The target is the regulatory protein RecX from Enterobacteriaceae, an inhibitor of the recombinase RecA. The site is a stretch of helices and loops where hydrophobic side chains lie among charged ones.

Target sequence: MPAVPQKVMGPARIRQELNQKGISREATEKAMRECDIDWCALARDQATRKYGEPLPTVFSEKVKIQRFLLYRGYLMEDIQDIWRNFAD

Starting minibinder, 94 residues: PSLEEYAQQNSDFMIEKFSEAGAKPEDVDSDHIGEVLFVPFRQQLKKHLKRDGVLGNYSDDEIEAQAKKALAQFPVDLKARLEAEAAAEAAANN

The predicted pose of the binder on its target:
């Protein structure tokens, strides 16, 4: 039994994948927005698994990480905040 | 509530949100949907467990297993809910 799904994906990619399965993009967007998902936290977790903790703060590394997360389907509104110092 | 009950409540919550958003069942492919939603589903499940102060009662492996179990059933339950709602709407509009 697989322990983890093949892909970790953000909301834009989830919307695309579910649309291929018959659920409209608009319905998916509204439903996921109302599910109270912390996409920033998920994006940060994915980035720290790939790049380590703490995340690099050098500008060129930030851009690389942001492009990676955009490719995975996260939105820039969530990505931009992954460097904020949050209490866990 | 048991961990299984928390996972089922989380599944029911997501199903309700897709229904309220107007999702239609017509071509839902059940196997892939659970894989796509696993990560956000697990986050919500952990959030609900933390809200109620019981997150520490369960290992990550236990939480993951229950999330997977609920998501295996999720597409079947979602499709059934959407089909029932479509049938009710058709009856009401005729």
């Amino acid at each position: 039994m697989p322990a983890v799904p093949q892909k970790v994906m953000g909301p834009a990619r989830i919307r695309q994948e579910l649309n291929q399965k018959g659920i409209s993009r608009e319905a998916t967007e509204k439903a996921m927005r109302e599910c109270d998902i912390d996409w920033c936290a998920l994006a940060r977790d994915q980035a720290t698994r790939k790049y380590g903790e703490p995340l690099p703060t050098v500008f060129s590394e930030k851009v690389k990480i942001q492009r990676f997360l955009l490719y995975r389907g996260y939105l820039m509104e969530d990505i931009q905040d992954i460097w904020r110092n949050f209490a866990d | 509530p048991s961990l299984e009950e928390y996972a089922q409540q989380n599944s029911d919550f997501m199903i309700e949100k897709f229904s309220e958003a107007g999702a239609k069942p017509e071509d839902v492919d059940s196997d892939h949907i659970g894989e796509v939603l696993f990560v956000p589903f697990r986050q919500q499940l952990k959030k609900h467990l933390k809200r109620d102060g019981v997150l520490g009662n369960y290992s990550d492996d236990e939480i993951e297993a229950q999330a997977k179990k609920a998501l295996a059933q999720f597409p079947v339950d979602l499709k059934a809910r959407l089909e029932a709602e479509a049938a009710a709407e058709a009856a009401a509009n005729n």

Binder helices 1 and 2 cover target L18, I23, A31, M32, C35 and I37, and the loop between them passes target K21. Below, target residues are always labelled as such, and all others are the binder's. Each mutant is made from, and compared with, the template, meaning the best design so far. All structures and effects are computed, and none has been confirmed by experiment.

## Mutant 1: along helix 2

E35->Y/F38->L/Q43->V gives a large predicted loss. In the template, F38 rests on target P5, E35 grazes it, and Q43 hydrogen-bonds to the backbone of target D38. Valine's side chain cannot make that bond, but the mutant has no reliable pose, so the cause stays open.

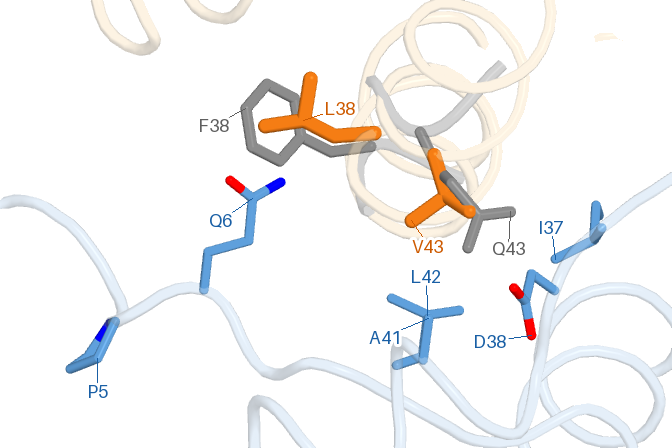
Q43->V and F38->L near target P5, D38 and L42, with old side chains gray, new ones orange and target residues blue. Dashes in these pictures mark polar contacts in a single prediction; only those that persist from model to model count as bonds in the text.

## Mutant 2: the end of the loop

H32->S brings a predicted gain and becomes the template. Histidine only leans against target K21, whereas serine hydrogen-bonds to it. A small hydroxyl probably suits the lysine's amino group better than the bulky ring does.

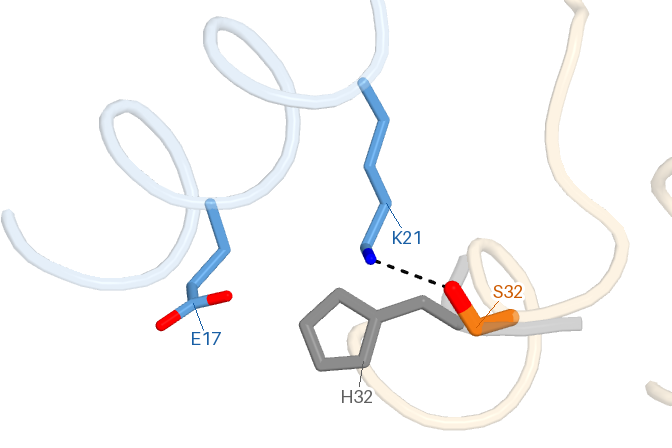
H32->S beside target E17 and K21.

## Mutant 3: loop and helix 2

D27->Y/V39->D/Q43->M produces a predicted loss. Y27 loses touch with target I23, and D39 with target V8. M43 lies against target A41 and L42 but cannot bond to the target D38 backbone. A new salt bridge from R42 to target D45 apparently fails to compensate.

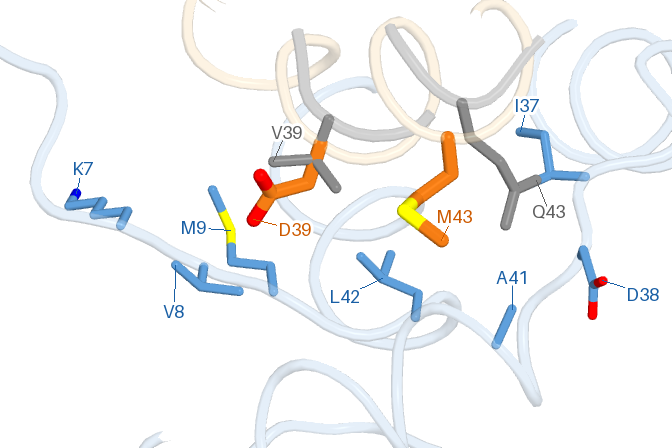
Q43->M and V39->D near target V8, D38, A41 and L42.

## Mutant 4: position 43 alone

Q43->H by itself is a predicted loss. Histidine still touches target L42 but gives up both the packing and the backbone hydrogen bond at target D38. Glutamine's flexible amide seems to reach a partner that the stiffer ring misses.

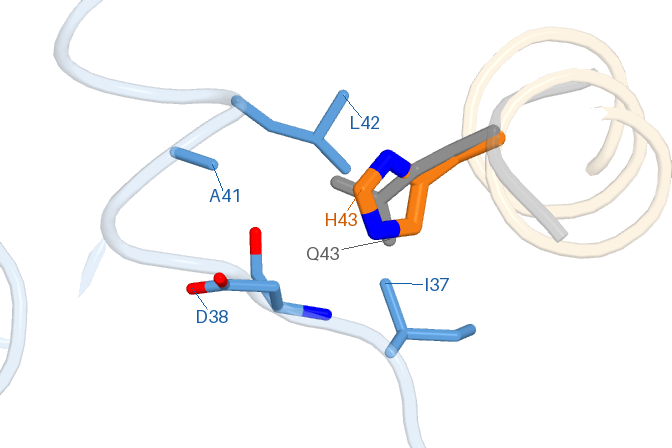
Q43->H beside target D38 and L42.

## Mutant 5: three charged side chains

A large predicted loss follows D27->E/Q44->D/E64->K, and the binder can no longer be placed with confidence. Q44 had hydrogen-bonded to the backbone of target C35. Aspartate is shorter, lacks the amide donor and puts negative charge near target D36, making it a plausible but unproven culprit. E64, on helix 3, had no stable contact.

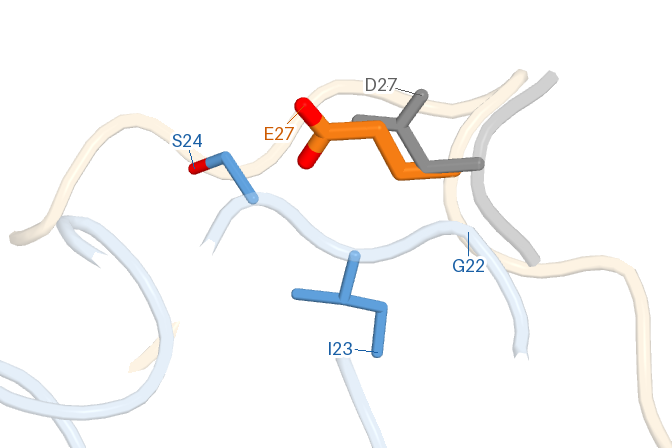
D27->E near target G22, I23 and S24.

## Mutant 6: across the interface

F18->Y/S32->A/Q43->Y causes a large predicted loss. F18, on helix 1, sits among target L18, I23, A31 and M32. Tyrosine leaves most of these and bonds to target T28 as the pose shifts, perhaps because its hydroxyl suits the greasy patch poorly. A32 also forfeits the bond to target K21, although Y43 keeps the one to target D38.

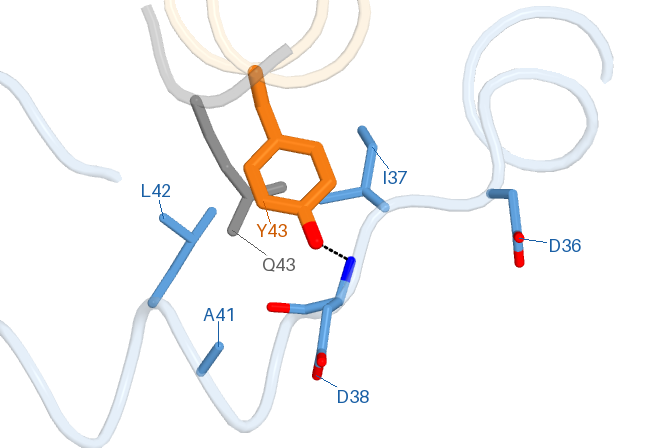
Q43->Y near target I37, D38 and L42.

## Mutant 7: aromatics in the loop

With D29->W/S30->Y, the predicted loss is large. W29 only brushes target K21, as aspartate did, and Y30 loses serine's contact with that lysine. F18 also slips off target M32. The big rings find nothing new to cover and may distort the loop.

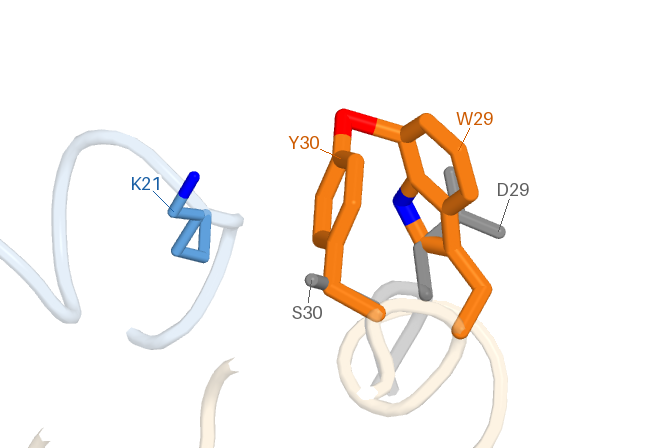
D29->W and S30->Y near target K21.

## Mutant 8: both interface helices

F13->M/A21->P/I33->A ends in a large predicted loss, with no trustworthy pose. In the template, F13 touches target C35, A21 fits against target A27, K30 and A31, and I33 covers target L18 and K21. Proline may disrupt helix 1, and alanine removes hydrophobic bulk from helix 2, but these effects cannot be separated.

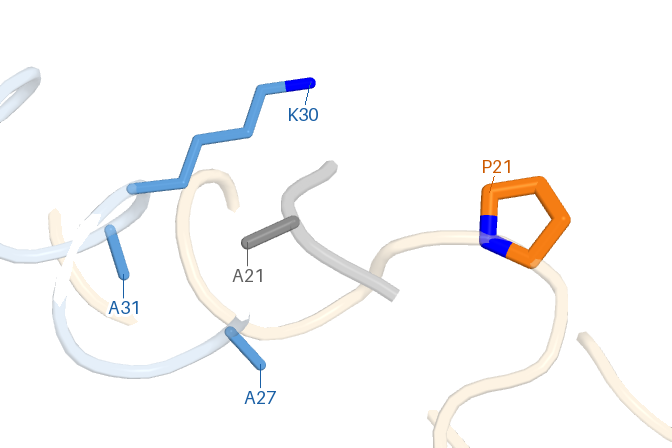
A21->P, overlaid on the template's pose, near target A27, K30 and A31.

## Mutant 9: charges and a glycine

D27->E/V39->G/K47->R/K50->E yields a predicted gain, and all four substitutions carry forward. E27 keeps its contacts with target G22 and I23, while G39 retreats from target V8 and L42. R47 retains the backbone bond to target D36 but not the salt bridge, and E50 has no lasting partner. R42 now pairs with target D45, which may help, though that bridge also appears in mutant 3. The contacts do not clearly explain the gain.

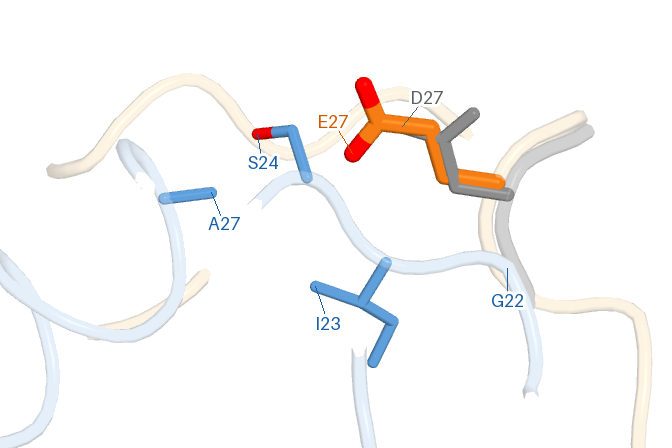
D27->E beside target G22, I23, S24 and A27.

## Mutant 10: position 40 alone

P40->F brings a large predicted loss. This helix 2 proline nestles among target I14, M32, I37, W39 and L42, whereas the mutant finds no dependable pose. Phenylalanine is hydrophobic too, so the likely problem is its shape in a space that fits proline's compact ring.

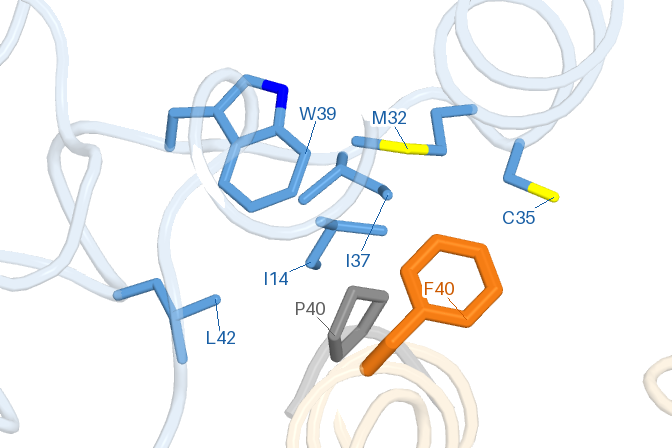
P40->F among target I14, M32, I37, W39 and L42.

## Mutant 11: helix 1 and the loop

S19->R/D29->V/D31->P is a predicted gain and the new template. Positions 19 and 31 make no stable contact before or after, and V29 only skims target K21 and G22. E27 gains a backbone hydrogen bond to target S24, while I33, P40 and Q44 each shed some packing. The benefit may be indirect, through a stiffer or less acidic loop.

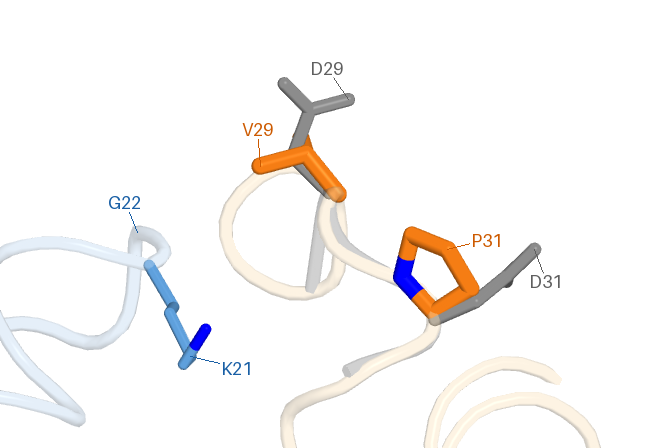
D29->V and D31->P near target K21 and G22.

## Mutant 12: short side chains

E20->D/P40->T/R42->A leads to a large predicted loss. T40 picks up target M32 but lets go of target I14 and L42, and A42 cannot form the salt bridge to target D45. Either change could matter. Position 20 stays marginal, next to target K30.

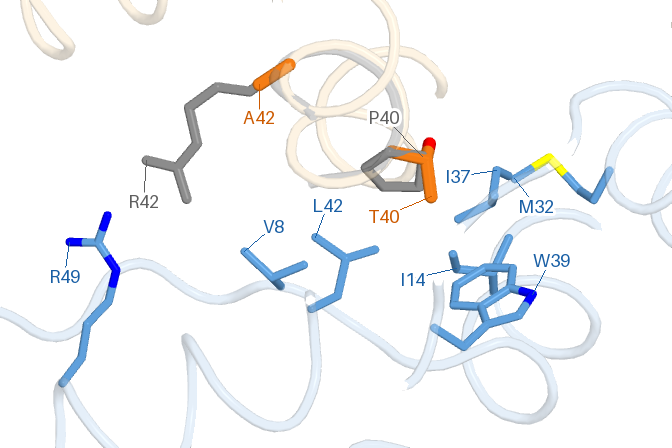
P40->T and R42->A near target I14, M32, W39, L42 and R49.

## Mutant 13: positions 27 and 40

For E27->D/P40->M, the result is a large predicted loss. The shorter D27 trades target I23 and S24 for target K21. M40 leaves target I14 and L42 for target M32 and C35, the pose shifts, and F18 comes off target I23 and A31. This again suggests that proline's shape matters, although position 40 is not isolated here.

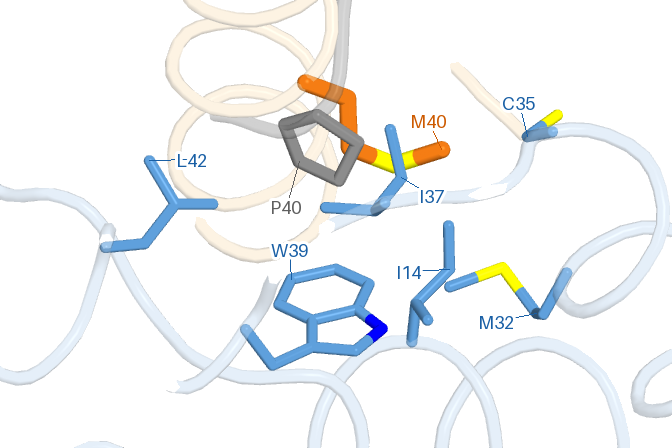
P40->M among target I14, M32, C35, I37 and W39.

## Mutant 14: helices 2 and 3

L37->Y/Q44->L/E64->D shows a large predicted loss. Y37 keeps target M32, reaches target L18 and bonds to target T28, but F18 loses target L18, suggesting crowding. L44 lies against target C35 and I37 without glutamine's backbone bond, and position 64 remains off the interface. New contacts can come at the expense of existing ones.

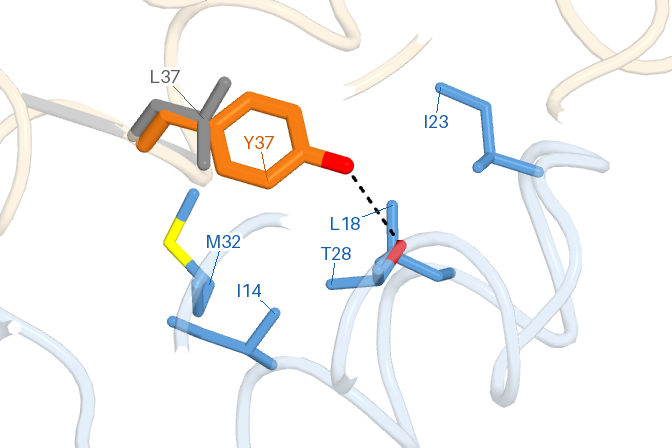
L37->Y near target L18, T28 and M32.

## Mutant 15: positions 17 and 27

K17->R/E27->S leaves the prediction about level, so the template stays. Arginine lies along target E34 and C35 much as lysine does, adding target A31. S27 loses the bond to target S24, while F18, I33 and Q44 recover some packing. That bond is either minor or offset.

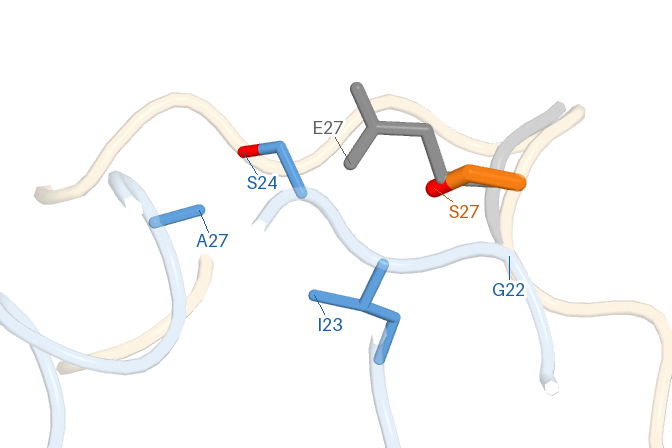
E27->S near target G22, I23 and S24.

## Mutant 16: hydrophobic exchanges

A predicted gain comes with F13->M/A23->V, which becomes the template. In the loop, A23 hardly reached target A27, whereas V23 settles on target I23. M13 eases off target C35 and M14 takes up that contact. F18 regains target M32 and I33 regains target L18, though E27 releases target I23 and S24. Better hydrophobic packing is a reasonable explanation, but neither substitution can claim it alone.

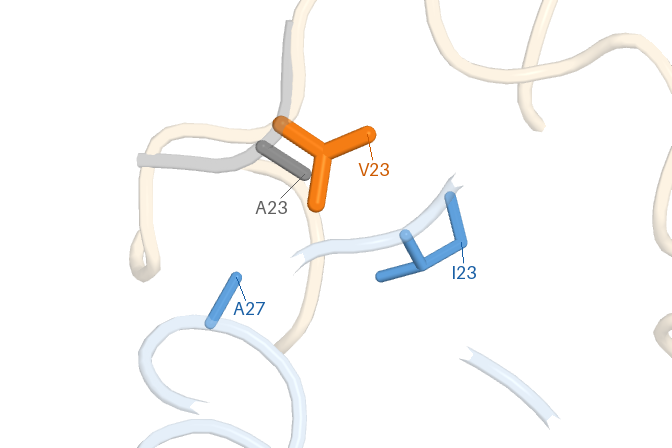
A23->V beside target I23 and A27.

## Mutant 17: position 27 alone

E27->T makes essentially no predicted difference and is not kept. Both side chains merely graze target K21, G22 and I23, so this position seems to contribute little in the present template.

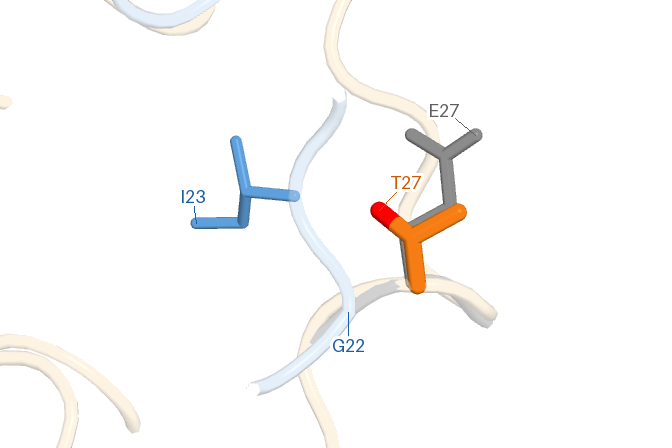
E27->T near target G22 and I23.

## The resulting design

The best design is mutant 16, which also carries the substitutions of mutants 2, 9 and 11. It shows a large predicted gain over the start, with a confidently modelled interface.

Final sequence: PSLEEYAQQNSDMMIEKFREAGVKPEEVVSPSIGEVLFGPFRQQLKRHLERDGVLGNYSDDEIEAQAKKALAQFPVDLKARLEAEAAAEAAANN

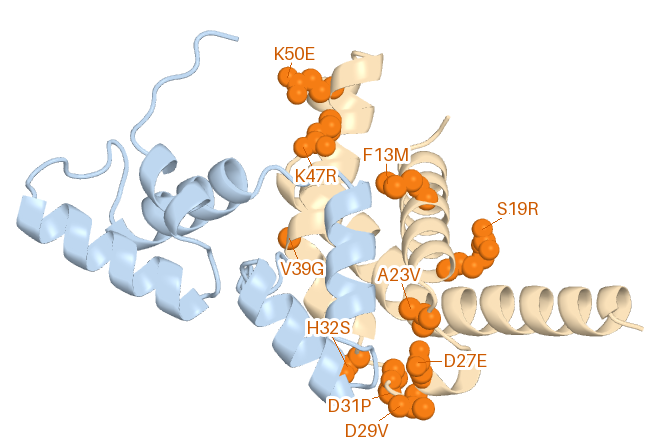
The whole final complex, with the target pale blue, the binder pale orange and side chains that differ from the start as orange spheres.

The predictions favor a closely fitted hydrophobic center. F18, V23, I33, V36 and L37 cover the patch around target I14, L18, I23 and M32, and small A21 sits against target A27 and A31. Position 40 favors proline, whose compact ring fits beside target I37 and W39.

Around that center, the favored side chains make hydrogen bonds: serine at 32 to target K21, glutamines at 43 and 44 to the backbone of target D38 and C35, and a long basic residue at 47 to the backbone of target D36. R42 adds a salt bridge to target D45. Single substitutions support the choices at 32, 40 and 43, while the rest are inferred from contacts and combined changes. Position 27 tolerates several polar residues.

The predictions argue against replacing P40 or Q43. With less certainty, they also disfavor losing the amide at 44, tyrosine at 18 or 37, proline at 21, alanine at 33, and large aromatics at 29 and 30.